A binder at this site had to match a chemically mixed surface, where nonpolar side chains lay beside charged ones and loops left backbone groups exposed. Covering the nonpolar parts risked cutting the polar groups off from water without giving them new partners. The target was an actinomycete protein of the alkyl hydroperoxide reductase / thiol-specific antioxidant / Mal allergen family, and the binder was a helical miniprotein of 63 residues.

Target sequence: MKRILAAVLASVCVLAGCSTGNDAVSQGSNFEFVAPGGKTDILYEGADRQPIPNLSGDDLMTEGKTISVADYAGKVVVINIWGQWCAPCRTEAPELEKLYLAHQANGVQVLGLDVRDDDRSAPQDFVRNRQLTYPSIYDPPGRSLLQLSGYPRNVVPSTIILDKQQRVAAVYLRSILASDIEPVVQRLAAE

Starting binder sequence: MTLEEALEKGQFDQELFDLIAKELGIDVDEVSRLYLKHRKEFGDGYEEFNRKMYEYFKKIVAQ

The two are predicted to dock like this:
């Protein structure tokens, strides 16, 4: 004599949830660098911002300490791909330091990715001589960049800017001044 | 690689800067400084960018 009716409607929603597995599969393994051909400055908005793979490696200045991009979750991250052998890298490094000092208190991190320096002491000496205060990953073979499918690994310097959700929001395939990227960095910090 | 081949390749890299420095008879660090000083004159297209940069530097070096 008791009406048992409402339990049947709850089971239908479970079947719909299974179709969302595509997002989980595609997020971790499917980064693809997308750029308008021939552009040095690239901005990504909304859904065009892709999560960056976790780039990690040995700390240039503290041998045996691992640092990674994921360590800076919640911050705007300016990733600078450089080498001490690279003249335009050497010229831009003070500008990245200027940017870092001006914006670190506003949740902006600068992270170098030192590539093609087979002798570790040379980039260490550069960092000391230029009094750079931001960390770098030491990655002579540039293995971290292999995770960035289609990224132009031979363009050094280059700069990747992440939003606070670790998504690629900008790329600069050239050397920069702090003033070139400061508006983008400030906008991303305010999002 | 020749300078013309590097300009057509359109990549911003050390090899391009070395070739420009050699052609103009100036230090590669000076090429790097001239780039940052004058970069807004060059646009953002890689082939147009590199060729505009080289032609601009050629003018200011030659006077």
């Amino acid at each position: 004599m008791k009406r048992i009716l409402a339990a049947v409607l709850a089971s239908v929603c479970v079947l719909a949830g299974c179709s969302t597995g595509n997002d989980a599969v595609s997020q971790g393994s499917n980064f693809e660098f997308v750029a308008p051909g021939g552009k040095t400055d690239i901005l990504y908005e909304g859904a065009d911002r892709q999560p960056i793979p976790n780039l990690s490696g040995d700390d240039l200045m503290t041998e045996g300490k691992t640092i990674s991009v994921a360590d800076y979750a919640g911050k705007v991250v300016v990733i600078n791909i450089w080498g001490q052998w690279c003249a335009p890298c050497r010229t831009e490094a003070p500008e990245l330091e200027k940017l870092y000092l001006a914006h670190q208190a506003n949740g902006v991190q600068v992270l170098g990715l030192d590539v093609r320096d087979d002798d570790r002491s040379a980039p260490q000496d550069f960092v000391r001589n230029r009094q750079l205060t931001y960390p770098s990953i030491y990655d002579p073979p540039g293995r971290s960049l292999l995770q960035l499918s289609g990224y132009p690994r031979n363009v050094v310097p280059s700069t990747i800017i992440l939003d606070k959700q670790q998504r690629v929001a900008a790329v600069y395939l050239r050397s920069i001044l702090a003033s070139d990227i400061e508006p983008v960095v400030q906008r991303l910090a305010a999002e | 690689m020749t300078l013309e081949e590097a300009l057509e390749k359109g990549q911003f890299d050390q090899e391009l800067f070395d070739l420009i420095a050699k052609e103009l008879g100036i230090d590669v660090d000076e090429v790097s400084r001239l780039y940052l000083k004058h970069r807004k004159e060059f646009g953002d297209g890689y082939e147009e960018f590199n060729r505009k940069m080289y032609e601009y530097f050629k003018k200011i070096v030659a006077q």

All structures and effects on binding were computed predictions, not measurements. Each variant was made from, and compared with, the parent sequence, meaning the best design up to that point.

## Variant 1: Arg39 to His

Replacing binder Arg39 with His left predicted binding essentially unchanged. In the third helix, Arg39 had formed a salt bridge with target Asp180 and rested against Leu177, but it also lay near the like charge of Arg174. His39 kept only a hydrogen bond to Asp180. That bond, together with relief of the repulsion, may have offset the losses. The parent sequence was retained.

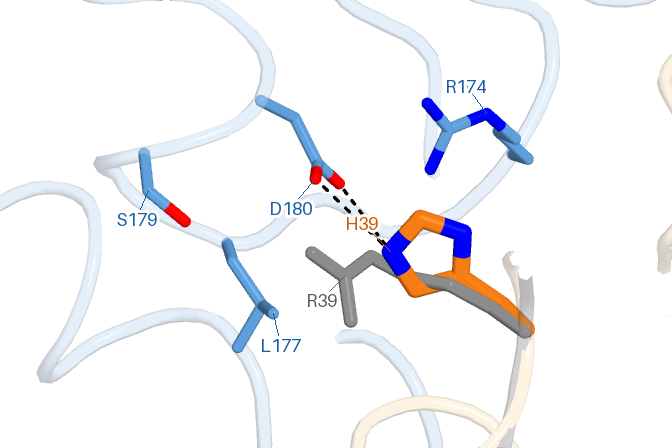
Binder Arg39 to His near target Arg174, Leu177 and Asp180, with the old side chain gray, the new one orange and target residues blue. Here and below, any dashes link polar atoms that lie close in one sampled model; the text goes by what most predictions agree on, which may be fewer bonds.

## Variant 2: Phe12 to Gln and Leu36 to Tyr

With binder Phe12 changed to Gln and Leu36 to Tyr, predicted affinity fell sharply. The loop residue Phe12 had lain against target Pro88, Pro157, Arg174 and Ser175. Gln12 lost both prolines, despite making a backbone hydrogen bond with Ser175. In the third helix, Tyr36 kept Leu36's contacts with target Thr91 and Leu177, reached Glu92 and hydrogen-bonded to the Ile176 backbone, but left Ser175. The new polar bonds apparently did not make up for lost packing, though neither replacement could be blamed alone.

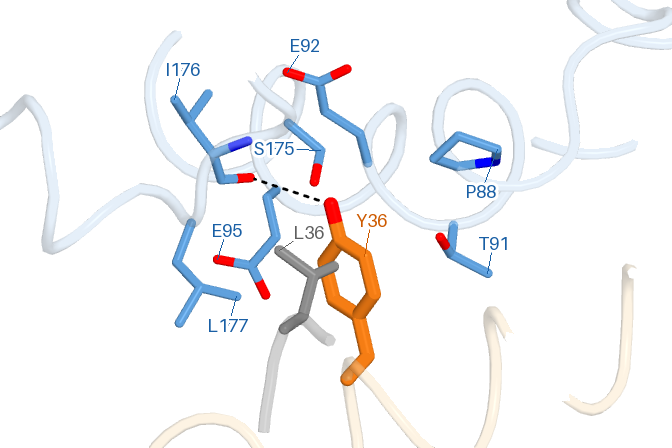
Binder Leu36 to Tyr among target Thr91, Glu92, Ser175, Ile176 and Leu177.

## Variant 3: Leu36 to Phe

Binder Leu36 to Phe, made alone, ranked far worse. Like tyrosine, the ring extended to target Glu92, and it no longer packed against Ile176. Farther away, binder Asp44 lost its salt bridge with target Lys39. The space between target Thr91 and Leu177 seemed to suit a branched aliphatic side chain better than a larger, flat ring.

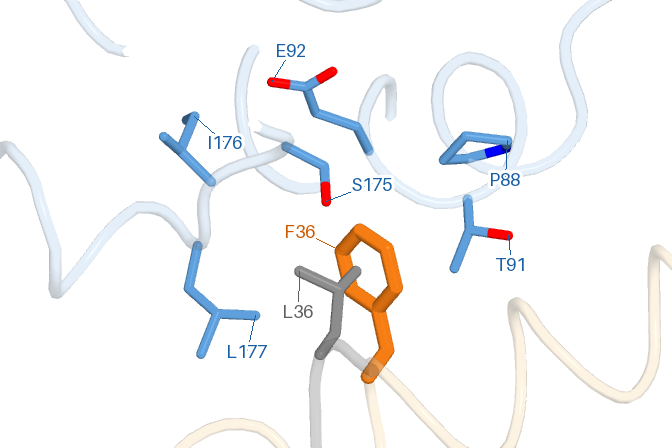
Binder Leu36 to Phe among target Thr91, Glu92, Ile176 and Leu177.

## Variant 4: Phe17 to Leu and Phe49 to Leu

The modelled interaction got weaker when binder Phe17 and Phe49 both became Leu. Residue 17, in the second helix, still touched target Pro88. Residue 49, in the fourth, went from no persistent contact to grazing Thr40. These small differences explained little, although binder Tyr35 and Arg39 also lost some packing. The smaller side chains may have altered the binder's core and shifted its helices.

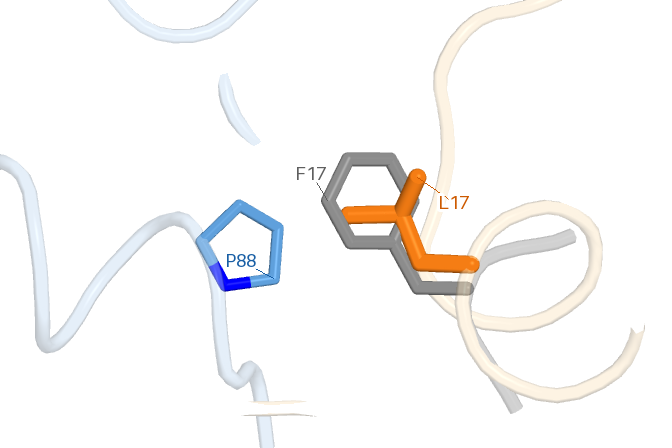
Binder Phe17 to Leu beside target Pro88.

## Variant 5: Arg33 to Lys and Arg39 to Gly

Changing binder Arg33 to Lys and Arg39 to Gly reduced predicted binding. Residue 33 only brushed target Thr91 in either form. Gly39, unlike histidine earlier, offered nothing to target Asp180, and it also gave up Leu177. Since glycine tends to destabilize helices as well, position 39 was the likelier cause, though the pair was not separated.

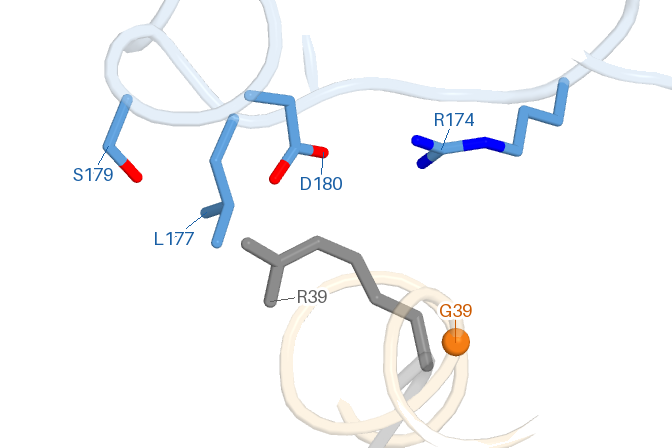
Binder Arg39 to Gly near target Arg174, Leu177 and Asp180.

## Variant 6: Tyr35 to Pro

Binder Tyr35 to Pro ranked far below the parent sequence. Tyr35 had packed against target Arg174 and Ser175, whereas the variant could not be placed reliably on the target. Proline removed the ring and also lacked the backbone NH that a helix needs, so it may have damaged both the contact and the third helix.

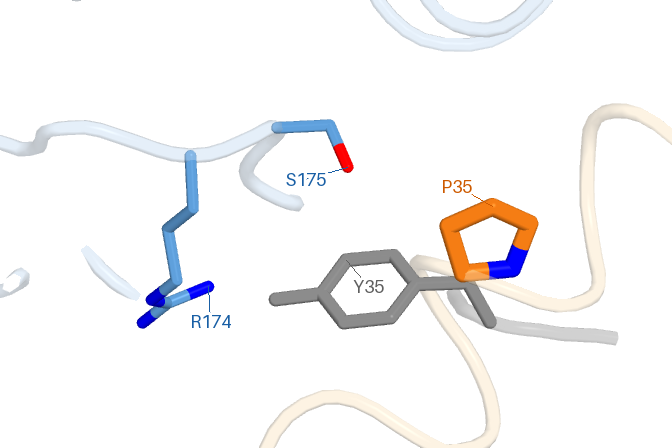
Binder Tyr35 to Pro beside target Arg174 and Ser175.

## Variant 7: Gln14 to Tyr

Predicted affinity fell when binder Gln14 became Tyr. From the second helix, Gln14 had lain against target Trp85 and Cys86 and hydrogen-bonded to the Ala87 backbone. Tyr14 kept Trp85, touched Pro88, and formed hydrogen bonds to Arg116 and, through its backbone, to Val156. It lost Cys86 and Ala87, however, which suggested that the slim amide's fit there was worth more than the new contacts.

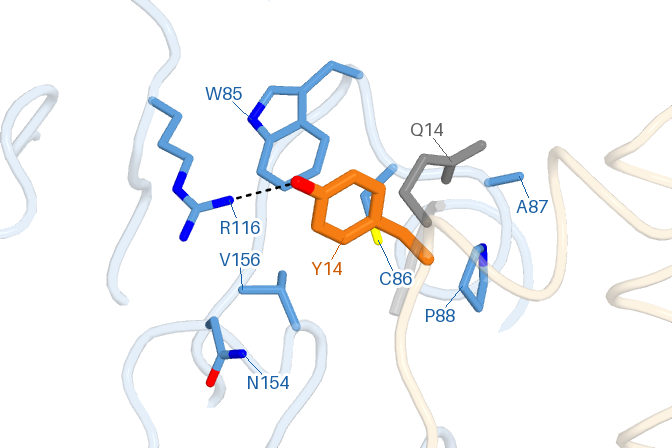
Binder Gln14 to Tyr near target Trp85, Cys86, Ala87 and Arg116.

## Variant 8: Gln14 to Phe and Arg33 to Leu

The variant pairing binder Gln14 to Phe with Arg33 to Leu ranked worse. Leu33 made fuller contact with target Thr91, and Phe14 lay against Trp85 and Arg116. As with tyrosine, the Cys86 contact and the bond to the Ala87 backbone disappeared. That shared loss pointed toward position 14, although the effect of Leu33 alone remained unknown.

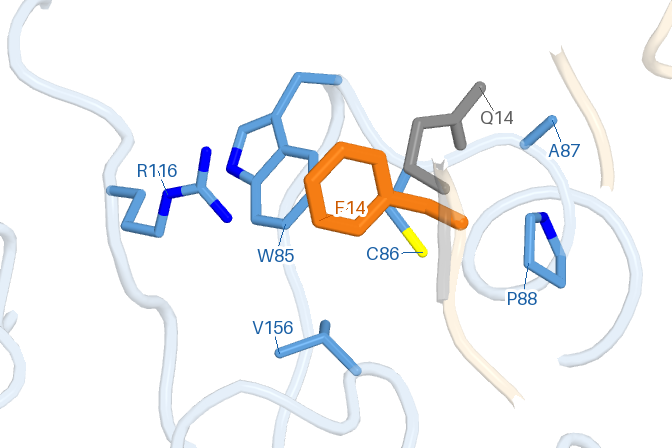
Binder Gln14 to Phe near target Trp85, Cys86, Ala87 and Arg116.

## Variant 9: Asp29 to Phe and Gly45 to Asn

Replacing binder Asp29 with Phe and Gly45 with Asn improved predicted binding. Asp29, in the third helix, had formed a salt bridge with target Arg90, and Phe29 instead packed against Arg90 and Ala87. An exposed salt bridge often contributes little because water competes for both charges, whereas a ring can cover nonpolar surface, including part of an arginine. In a loop, Asn45 merely skimmed target Gly37 and Gly38, much as Gly45 had skimmed Gly38. The contacts suggested Phe29 as the larger contributor, but it was not tested alone. Both replacements entered the parent sequence.

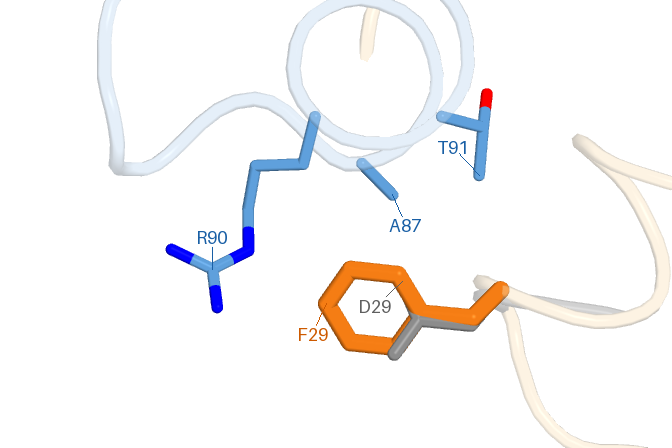
Binder Asp29 to Phe beside target Ala87 and Arg90.

## Variant 10: Ser32 to Ala

Binder Ser32 to Ala made the modelled interaction much weaker. Ser32 had sat against target Pro88 and Thr91, while Ala32 touched Ala87 instead. Along the same helix, binder Tyr35 lost its packing on target Arg174, and Leu36 lost Ser175 and Ile176. The hydroxyl may have helped seat this helix, though the contacts did not fully explain so large a drop.

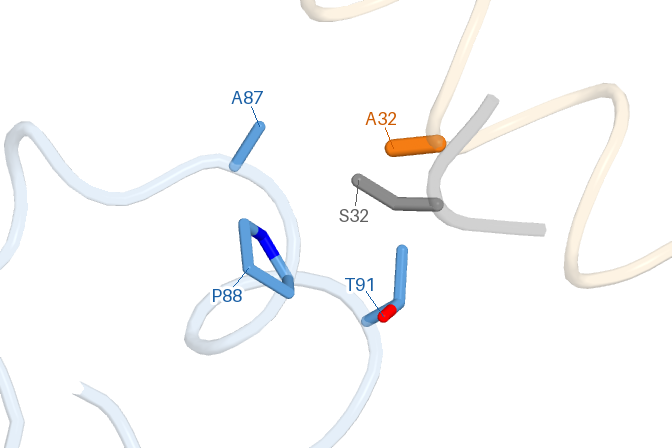
Binder Ser32 to Ala near target Ala87, Pro88 and Thr91.

## Variant 11: Phe12 to Tyr

Predicted binding was greatly reduced by changing binder Phe12 to Tyr, and no dependable bound arrangement emerged. The only addition was a hydroxyl at the tip of the ring. The hollow formed by target Pro88, Pro157, Arg174 and Ser175 probably lacked either room or a hydrogen-bonding partner for it.

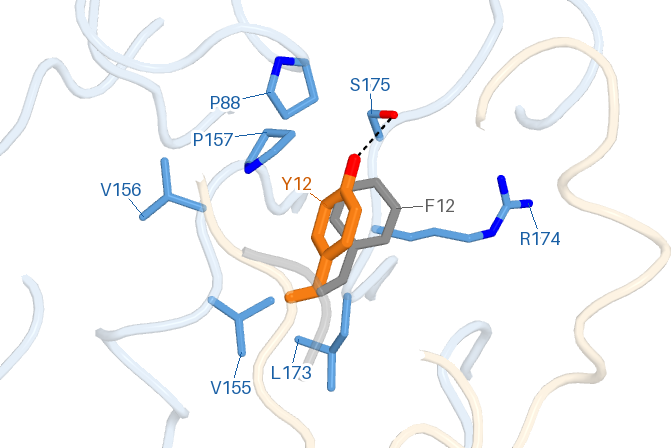
Binder Phe12 to Tyr among target Pro88, Pro157, Arg174 and Ser175.

## Variant 12: Asp13 to Asn

With binder Asp13 replaced by Asn, predicted affinity rose. In its loop, Asp13 had made only glancing contact with target Asn154 and Val156, whereas Asn13 hydrogen-bonded to the Asn154 backbone. An amide can donate to a backbone carbonyl, which a carboxylate cannot, and this plausibly explained the gain. Binder Phe12 also gained a backbone hydrogen bond with target Val156, and Phe49 reached Arg174. Binder Leu36 lost target Ser175 and Ile176, and Tyr46 lost a bond to the Leu173 backbone. This variant became the parent sequence.

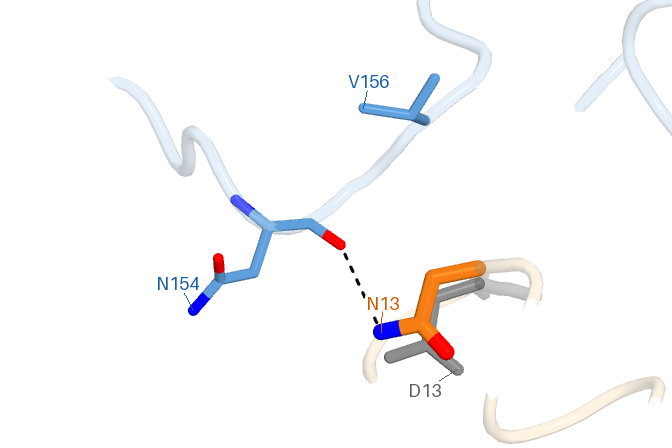
Binder Asp13 to Asn beside target Asn154 and Val156.

## Variant 13: Tyr35 to Phe and Leu36 to Ala

Binder Tyr35 to Phe combined with Leu36 to Ala ranked far worse, leaving the binder's placement uncertain. In the parent sequence, Tyr35 now hydrogen-bonded to target Arg174 and the Ser175 backbone, while Leu36 packed against Thr91 and Leu177. Phenylalanine lacked the hydroxyl, and alanine was probably too short to fill leucine's space. Either loss could have accounted for the result.

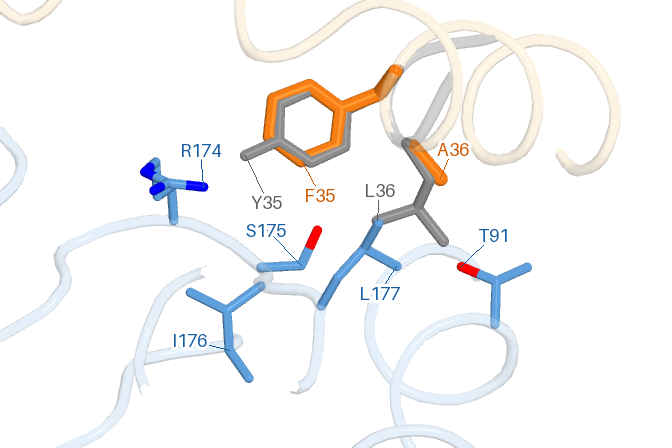
Binder Tyr35 to Phe and Leu36 to Ala, overlaid on the parent's pose near target Thr91, Arg174, Ser175 and Leu177.

## Variant 14: Gln11 to Ser and Arg39 to Leu

Predicted affinity dropped steeply when binder Gln11 became Ser and Arg39 became Leu. The loop residue Ser11 traded packing on target Val155 for a hydrogen bond to Asn154. Leu39 lay against target Arg174, Ile176 and Leu177 but could not pair with Asp180, which turned to binder Lys40. Binder Tyr35 also lost its hydrogen bond to target Arg174. The substitute salt bridge apparently fell short, though the cost could not be divided between the replacements.

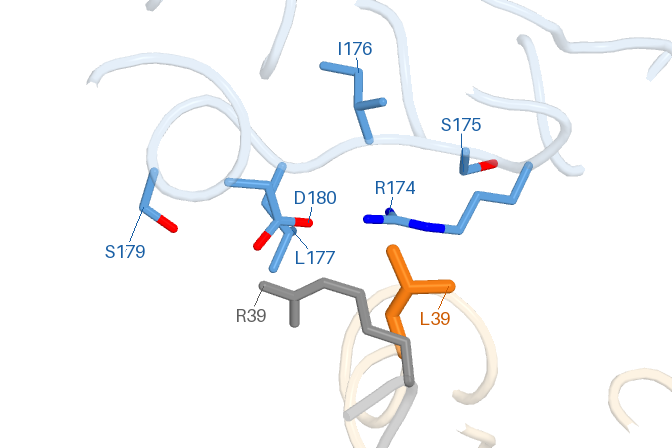
Binder Arg39 to Leu near target Arg174, Ile176, Leu177 and Asp180.

## Variant 15: Tyr35 to Arg

Changing binder Tyr35 to Arg greatly weakened the modelled interaction, and no trustworthy complex was obtained. Arginine could still donate hydrogen bonds, but it would have put a flexible, positive side chain beside target Arg174. Repulsion and the loss of the ring against Ser175 were both plausible causes.

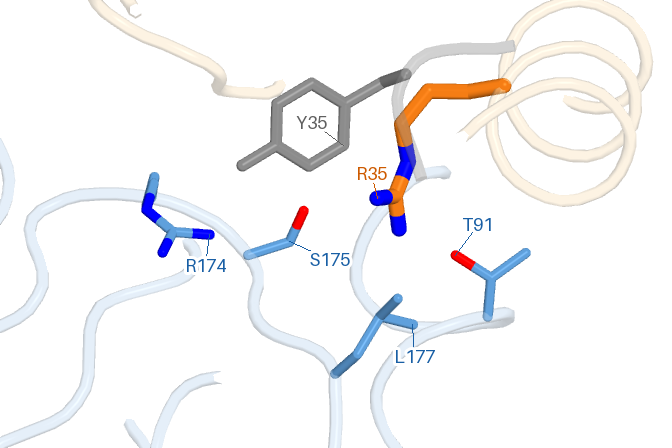
Binder Tyr35 to Arg near target Arg174 and Ser175.

## Variant 16: Tyr35 to Phe and Tyr46 to Glu

Binder Tyr35 to Phe together with Tyr46 to Glu ranked much lower, with no well-defined position on the target. The loop residue Tyr46 had covered target Gly38, Lys39, Thr40 and Leu173 and made a backbone hydrogen bond with Gly38. Glutamate could in principle keep that bond, but hardly the broad packing. The Tyr35 hydroxyl was again missing, so its importance was suggested but still not isolated.

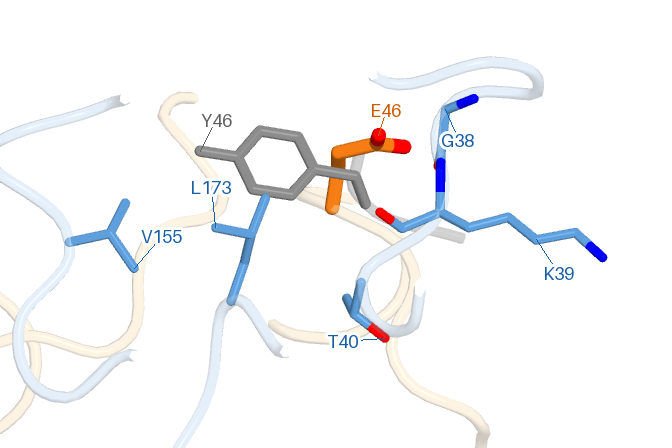
Binder Tyr46 to Glu, overlaid on the parent's pose near target Gly38, Lys39, Thr40 and Leu173.

## Variant 17: Phe17 to Lys and Arg39 to Phe

Replacing binder Phe17 with Lys and Arg39 with Phe severely reduced predicted binding and gave no reliable bound structure. Lysine introduced a charge where a ring had met target Pro88, while phenylalanine removed the partner of target Asp180. Both looked like chemical mismatches, and their separate effects were unknown.

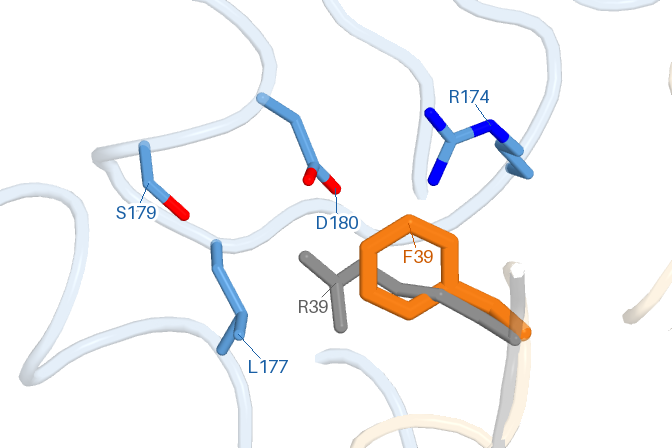
Binder Arg39 to Phe, overlaid on the parent's pose near target Arg174, Leu177 and Asp180.

## Variant 18: Ser32 to Thr and Arg39 to Val

The modelled interaction became far weaker with binder Ser32 to Thr and Arg39 to Val, and the binding mode was unresolved. Threonine kept the hydroxyl but added a methyl group that may have crowded target Thr91. Valine had no polar group for Asp180. Both are also branched close to the backbone, which could have strained the third helix.

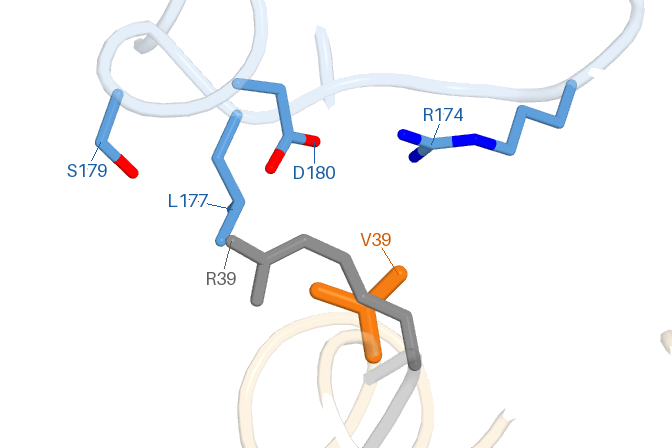
Binder Arg39 to Val near target Arg174, Leu177 and Asp180.

## The final design

The best design was variant 12, which carried Asp13 to Asn, Asp29 to Phe and Gly45 to Asn. It ranked far better than the starting sequence, and its interface was predicted with confidence.

Final binder sequence: MTLEEALEKGQFNQELFDLIAKELGIDVFEVSRLYLKHRKEFGDNYEEFNRKMYEYFKKIVAQ

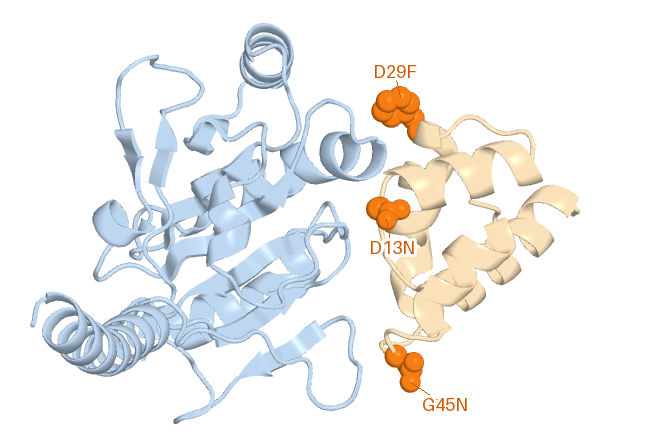
The final complex, with the target pale blue, the binder pale orange and the side chains that differ from the start as orange spheres.

## What the target asked of a binder

The predictions favored closely fitted side chains at the center of the interface: binder Phe12 against target Pro88 and Pro157, Ser32 against Thr91, Leu36 between Thr91 and Leu177, and Tyr35 at Arg174 and Ser175. Even adding a hydroxyl at 12 or removing one at 32 was costly. Rings at 36, and proline or arginine at 35, were also choices to avoid.

Along the target's exposed backbone, the predictions favored neutral amides, with binder Asn13 bonding to Asn154 and Gln14 to Ala87. Aromatic residues at 14 fared worse. Binder position 39 appeared to need a polar partner for target Asp180, either Arg or His. Variants with glycine or a nonpolar residue there all ranked lower, although each carried another replacement.

With less certainty, since these positions were changed only in pairs, the predictions favored binder Phe29 over target Ala87 and Arg90, Phe17 on Pro88, and Tyr46 across Gly38 to Thr40. Overall, they favored preserving the snug central packing and hydrogen bonds while improving the fit around them.